# Fitting a nanobody to the helices and loop of a WXG100 protein

A binding site that mixes oily and charged groups poses a double problem: a binder must cover the hydrocarbon without cutting the charges off from water or another partner. The target here, a WXG100 family type VII secretion target from Lapillicoccus, offered such a site, with aliphatic, aromatic and acidic side chains spread over its helices and a connecting loop. All structures and binding effects described here came from computation, not measurement.

Target sequence: MGVFAKGMDPAVIDASGDKFNQFKTELIDIANAVTSTVQTIHSNWEGTDASQFVSDWNGKKAQVTAAADTLGQLGQKLKSNAQQQQSTSAG

Starting nanobody (VHH) sequence: QVKLQESGGGLVQPGGSLRLSCASSVPLSRVVIGGWYRQAPGKQRELVAGILFTGSTNYADSVKGRFTISRDDAKNTVFLQMNSLTTEDTAVYYCNAHVLLGTDVPEYWGQGTQVTVSS

Residues are numbered sequentially along each chain, not by an antibody scheme. In the starting model, the binder's CDR1 lay against target V34 and I41, and its CDR3 ran along target E26, D29, I30, A33 and T37. CDR2 and nearby framework residues faced target W45, D49, F53, D56, W57 and K60. Both chains have an F53, so watch which is meant.

Every replacement was made in the binder, and each variant was built on and compared with the current lead, the best design up to that point.

## CDR2 and its neighbouring loops

G50D+T54S, within CDR2, was predicted to disfavor binding strongly. Binder G50 had only grazed target F53, while T54 had hydrogen-bonded to target D56 and rested against K60. The variant had no reliable pose, so its contacts could not be read. Aspartate may have put bulk and charge where there was little room, but its effect could not be separated from the serine's.

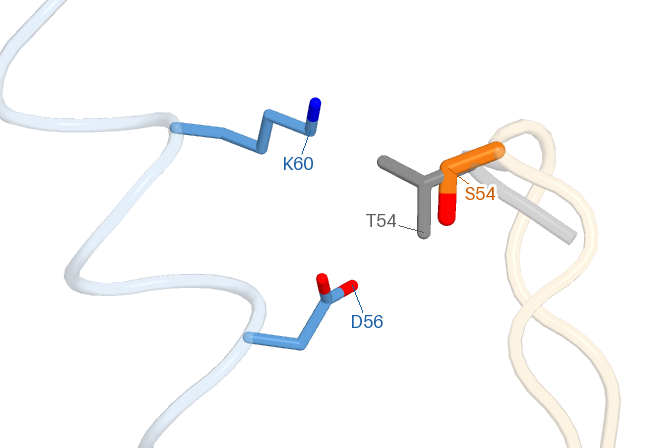
T54S laid onto the earlier design's pose near target D56 and K60, with the old side chain gray, the new one orange and target residues blue. Here and below, any dashes link polar atoms that lie close in one sampled model; a bond that most other predictions lack is treated as absent in the text.

The thing to know about I33F+N58K is that it greatly strengthened the predicted interaction. In CDR1, F33 kept isoleucine's contact with target I41 and also reached target F53, plausibly filling the space with its broad ring. In CDR2, K58 kept asparagine's contacts with target W45, D49 and F53 and added A50. Lysine's long hydrocarbon stem can lie along aromatic rings while its charge stays exposed. The pair became the current lead.

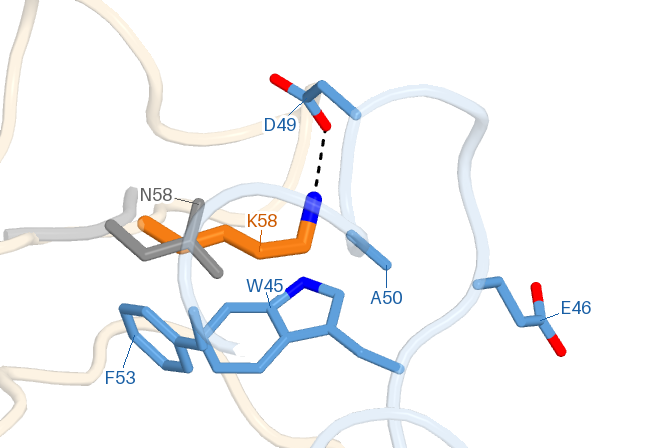
N58K beside target W45, E46, D49, A50 and F53.

The modelled interface for Y59A, at the end of CDR2, was better than that of the current lead, and alanine was carried forward. Neither side chain did more than brush target W45. Elsewhere, hydrogen bonds appeared between binder Y37 and target N44 and between binder T57 and target Q52, the latter involving backbone, while K58 lost target A50. The benefit was probably indirect, with a smaller residue letting its neighbours settle differently.

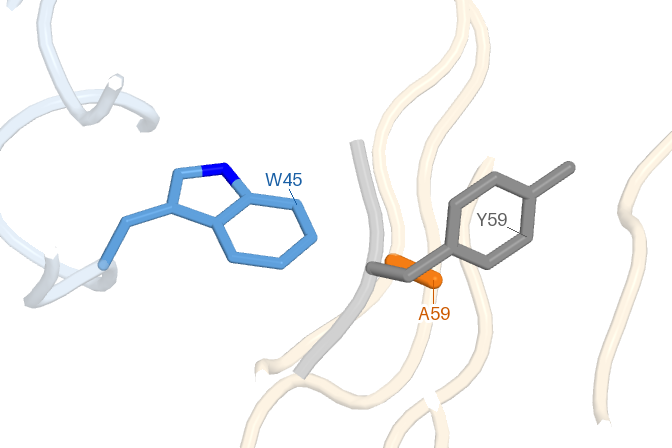
Y59A near target W45.

For F33I, the computed verdict was strongly detrimental. The restored isoleucine touched target T37, V38 and I41 but missed target F53, and both recently gained hydrogen bonds disappeared. Because this reversion stood alone, it showed that phenylalanine mattered in its own right. Touching more residues evidently did not mean fitting better.

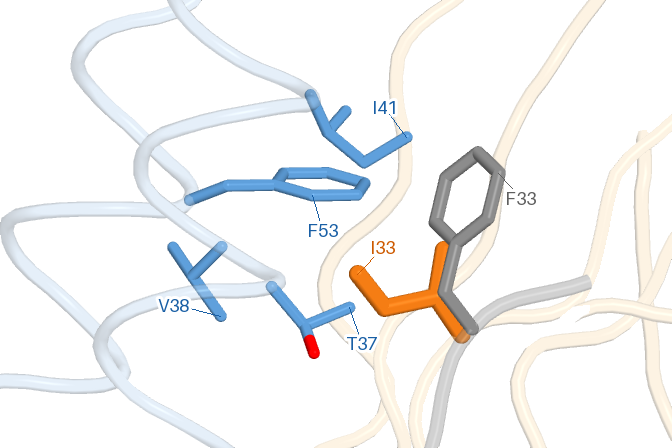
F33I among target T37, V38, I41 and F53.

F53Y+L100Y, spanning CDR2 and CDR3, was expected to disfavor binding heavily. Binder F53 had packed against target V34 and W57, and L100 against target I30. With tyrosines there, no dependable pose emerged. Hydroxyl groups can be costly to bury against such nonpolar surfaces, though neither replacement could be singled out.

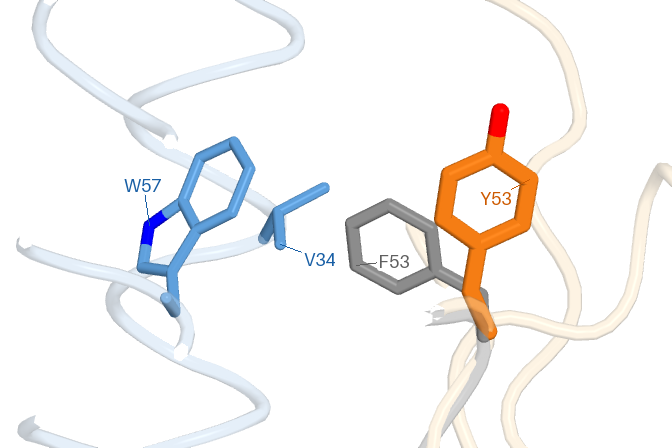
F53Y laid onto the earlier design's pose near target V34 and W57.

F33M+T57S greatly weakened the predicted interaction. Methionine reached target I41 and F53 just as phenylalanine had, but a flexible chain may support that contact less well than a rigid ring. In CDR2, S57 lacked threonine's backbone hydrogen bond to target Q52 and merely skimmed target F53. Binder F53 also lost target V34, and the current lead stayed in place.

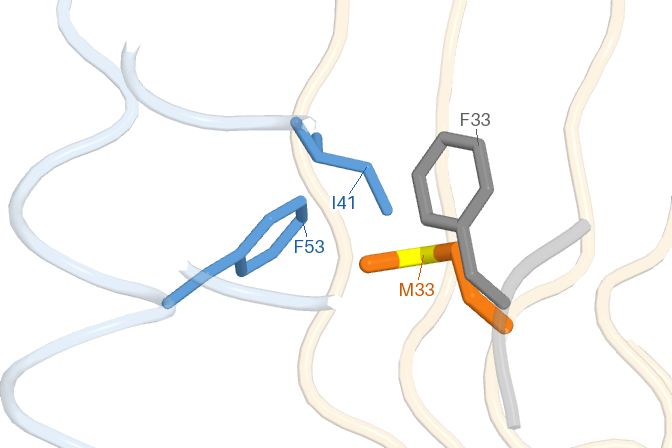
F33M against target I41 and F53.

## The helix face around target D56

With S56T+T57Q in CDR2, the modelled interface was better than the current lead's, and both replacements were kept. T56 preserved serine's hydrogen bond to target D56 and its contact with target F53, and added packing on Q52, as an extra methyl group might allow. Q57 gave up the backbone bond to target Q52 and hardly touched the target.

The binder also engaged the target's loop more closely: K58 met target T48, framework A60 met target W45, and framework D61 formed a backbone hydrogen bond with target T48. These gains may have outweighed the losses, which included binder Y37's bond to target N44 and binder F53's contact with target V34.

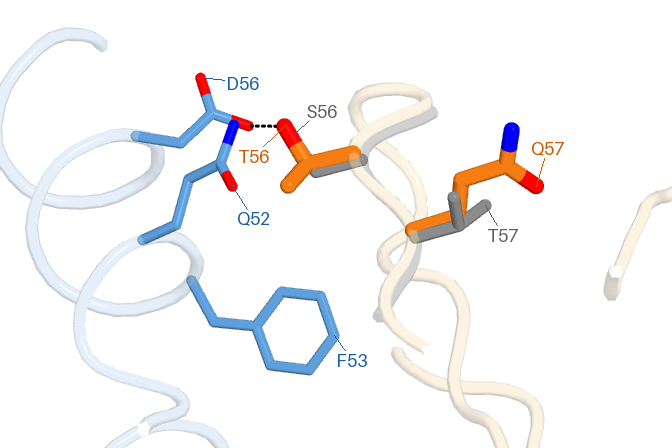
S56T+T57Q beside target Q52, F53 and D56.

The computed verdict on T54H+T56R was severely detrimental. Both threonines had hydrogen-bonded to target D56. H54 only packed against it and lost target K60, while R56 formed a salt bridge with it and lost target Q52. Binder K58 gained a salt bridge to target D49, but the newly acquired loop contacts vanished. Pairing opposite charges was not enough, perhaps because the larger side chains shifted CDR2.

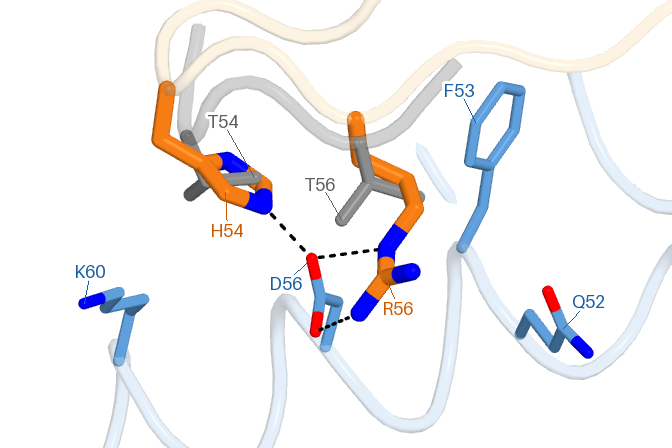
T54H+T56R near target Q52, F53, D56 and K60.

F53K+T54S, within CDR2, strongly disfavored binding in the model. Binder F53 had rested on target W57, whereas lysine found no stable partner. S54 still hydrogen-bonded to target D56 but lost threonine's packing on D56 and K60. Binder D61 also came close to target D49, an unfavorable meeting of negative charges. Keeping a hydrogen bond apparently could not make up for the lost packing.

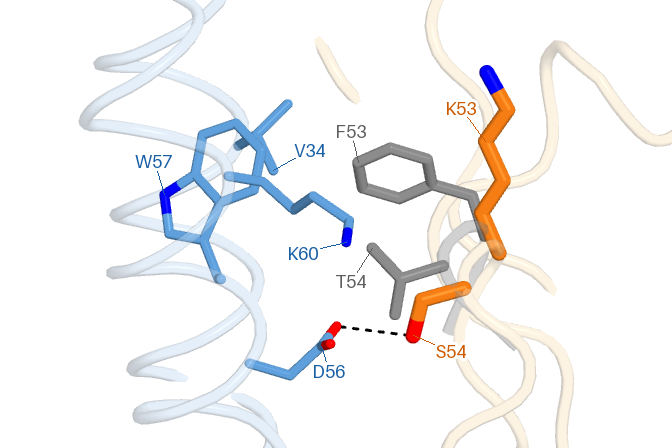
F53K+T54S near target V34, D56, W57 and K60.

What mattered about L52N+T54I was that it sharply weakened the predicted interaction. In CDR2, N52 traded leucine's packing on target F53 for a hydrogen bond to target D56. I54 still lay against target D56 and K60 but had no hydroxyl to offer, and binder L47 lost its backbone bond to target W45. Swapping the polar and oily roles of these positions seemed to suit the surface poorly.

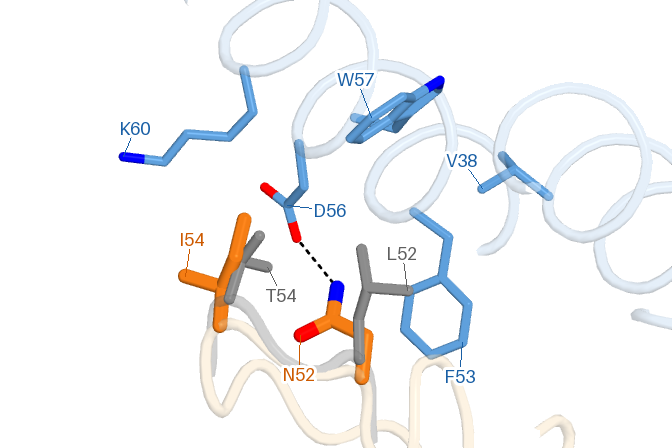
L52N+T54I near target V38, F53, D56, W57 and K60.

The interface predicted for T56R+L100T was far worse than that of the current lead. R56 lay against target Q52, F53 and D56, with neither threonine's hydrogen bond nor a salt bridge. In CDR3, the shorter T100 scarcely reached target I30, which leucine had covered. Binder K58 and D61 also let go of target T48, so the damage could have come from either end of the interface.

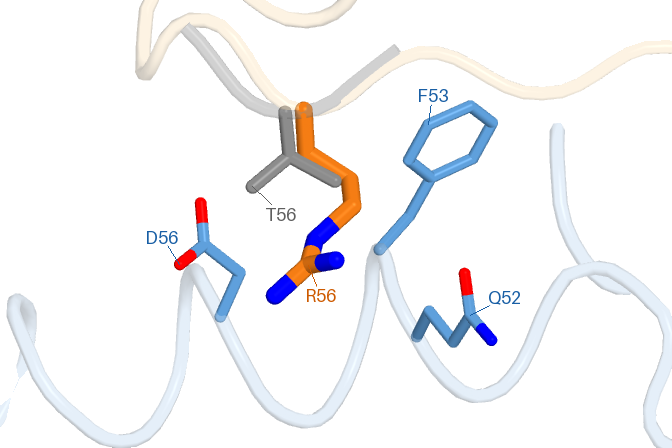
T56R beside target Q52, F53 and D56.

For T54Y+G102M, the modelled verdict was strongly detrimental. Y54 packed against target D56, W57 and K60 and hydrogen-bonded to the backbone of W57, in place of threonine's bond to D56. In CDR3, M102 touched target I30 as faintly as glycine had. Losing the D56 bond, binder L47's bond to target W45 or glycine's flexibility may have cost more than the ring supplied.

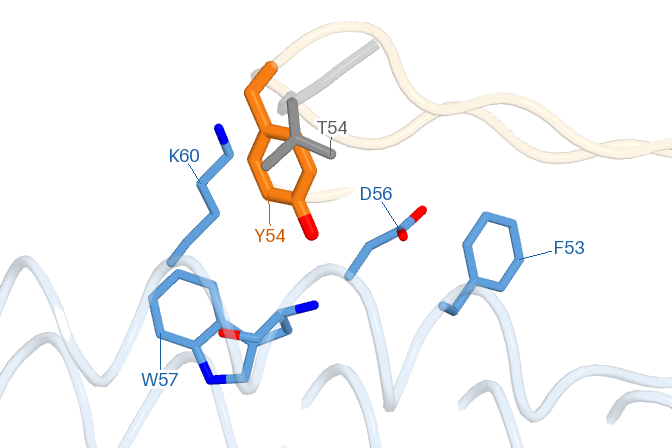
T54Y near target F53, D56, W57 and K60.

## The target's loop and flanking helices

K58Y, within CDR2, was predicted to disfavor binding by a wide margin. Tyrosine kept lysine's contacts with target W45 and F53 but lost T48. Binder L47's backbone bond and A60's packing with target W45 also went, as did T56's contact with target Q52. This lone replacement suggested that a slender, flexible side chain fitted beside the loop better than a ring.

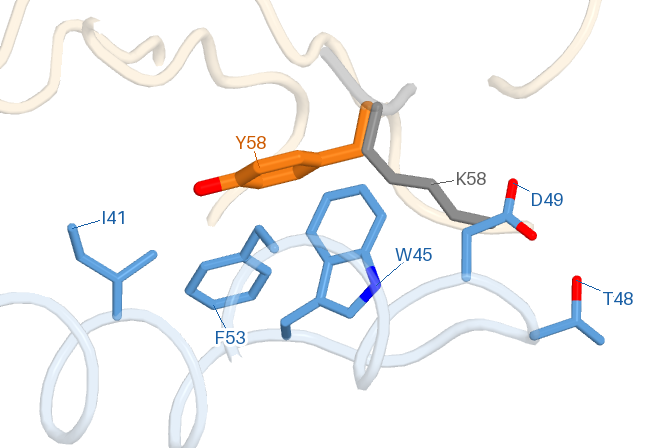
K58Y among target I41, W45, T48, D49 and F53.

V32P+T56S greatly weakened the expected interaction. In CDR1, V32 had packed against target V34, while T56 had engaged target Q52, F53 and D56. The variant could not be placed with any certainty. Serine at 56 had been compatible with earlier leads, so proline's backbone restriction was the likelier cause, although it was not tested alone.

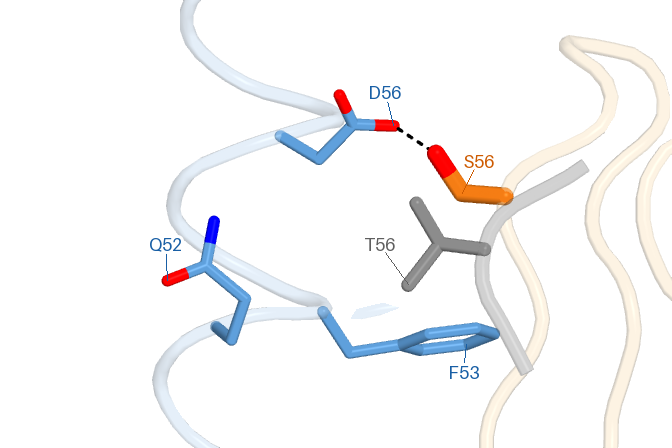
T56S beside target Q52, F53 and D56.

The computed interface for T54V+Q57Y fell far below the current lead's. Valine has nearly threonine's shape but no hydroxyl, and V54 lost the hydrogen bond to target D56 and only skimmed D56 and K60. Y57 made no lasting contact where glutamine had grazed target F53, and contacts with target W45 and T48 were lost. This fitted a role for the hydroxyl at 54, though the tyrosine may have contributed.

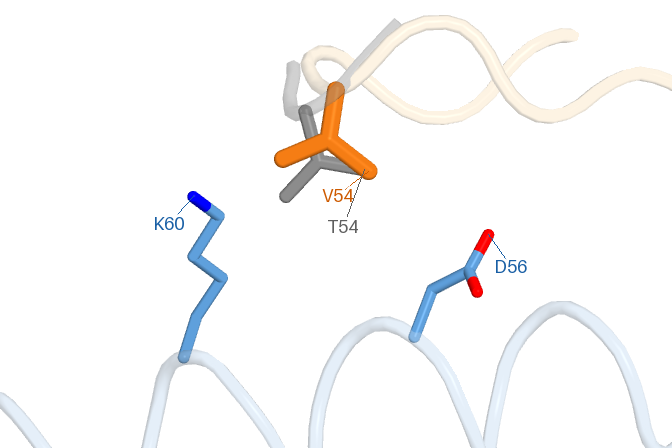
T54V near target D56 and K60.

On V32F, the predicted verdict was heavily detrimental. Phenylalanine touched target V34 just as valine had, so the local contact did not explain the result. Farther away, binder K58, A60 and D61 lost their hold on the target's loop, and D61 approached the like charge of target D49. The bulkier CDR1 residue may have tilted the whole binder.

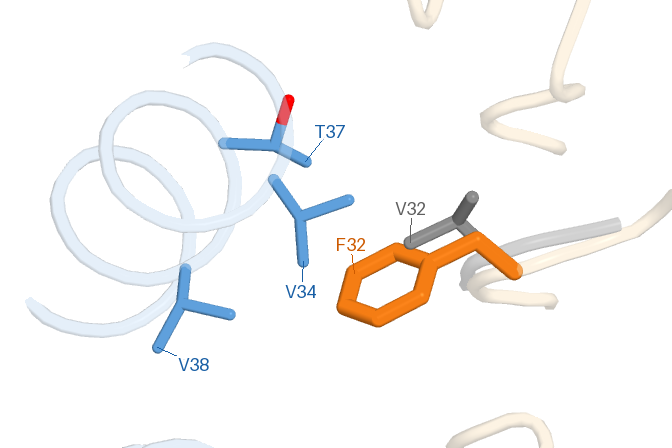
V32F near target V34, T37 and V38.

F53L+T54H, within CDR2, was modelled to disfavor binding, plainly but not drastically. L53 kept phenylalanine's contact with target W57 and added K60, whereas H54 abandoned target D56 and K60 and found no steady partner. Binder L47 and D61 lost their backbone bonds to the loop. Leucine's nonpolar packing may have limited the damage.

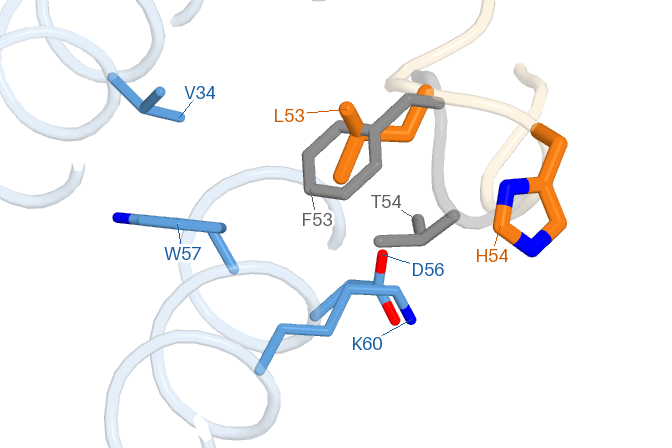
F53L+T54H near target V34, D56, W57 and K60.

The point about L100F+G102Y is that it greatly weakened the predicted interaction. In CDR3, F100 met target I30 as leucine had, while Y102 had no persistent contact where glycine had brushed I30. Neighbouring binder T103 lost target E26 and I30. The added rings may have reshaped CDR3 and drawn it away from that part of the helix.

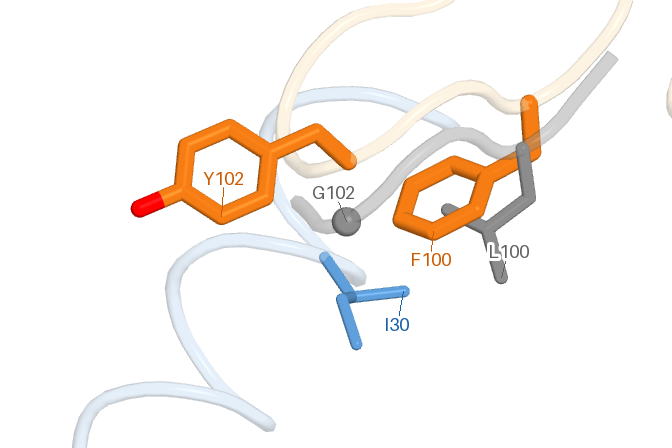
L100F+G102Y near target I30.

For F33I, now made in a lead carrying T56 and Q57, the predicted interface was again far worse. This time isoleucine reached target F53 as well as V38 and I41, yet binder L47, A60 and D61 lost interactions with the target's loop. Simply touching target F53 was therefore insufficient. The ring's shape probably helped seat the rest of the binder.

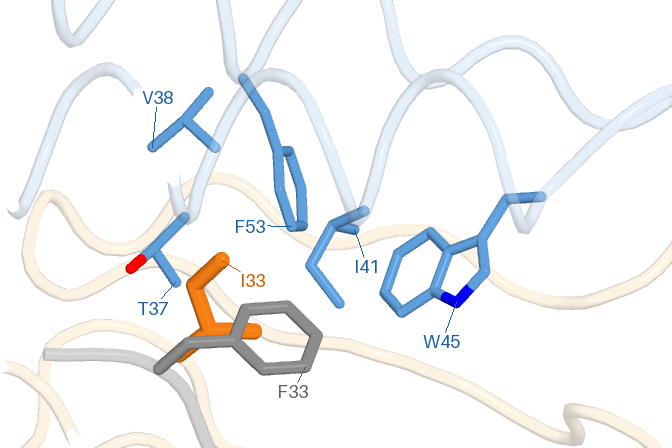
F33I among target T37, V38, I41, W45 and F53.

## The interface as a whole

The best design carried I33F+S56T+T57Q+N58K+Y59A. It was predicted to bind far better than the starting nanobody, and its interface was modelled with confidence.

Final sequence: QVKLQESGGGLVQPGGSLRLSCASSVPLSRVVFGGWYRQAPGKQRELVAGILFTGTQKAADSVKGRFTISRDDAKNTVFLQMNSLTTEDTAVYYCNAHVLLGTDVPEYWGQGTQVTVSS

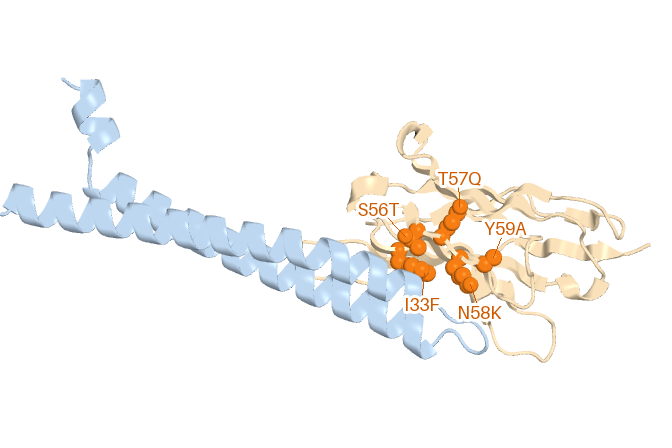
The whole final complex, with the target pale blue, the binder pale orange and side chains that differ from the start as orange spheres.

For the target's nonpolar core, the predictions favor phenylalanine at binder position 33, against target I41 and F53, supported by nonpolar L52 on target F53 and binder F53 on target W57. Along the neighbouring stretch of helix, they favor compact V32 on target V34 and L100 on target I30, with glycine left at 102.

At target D56, they favor small hydroxyl-bearing side chains that both hydrogen-bond and pack, namely threonines at binder 54 and 56. That evidence came from paired replacements, so individual contributions remained uncertain. Beside the target's loop, they favor lysine over tyrosine at binder 58 and alanine over tyrosine at 59, with framework L47, A60 and D61 close to target W45 and T48.

The predictions argue against extra bulk at binder 32, and more tentatively against large side chains at 54, 56 and 102, polar groups at 52 and 53, and arrangements that bring binder D61 near target D49. Above all, they favor a fit that holds the helices and the loop together, since a new local contact seldom made up for loosening the loop.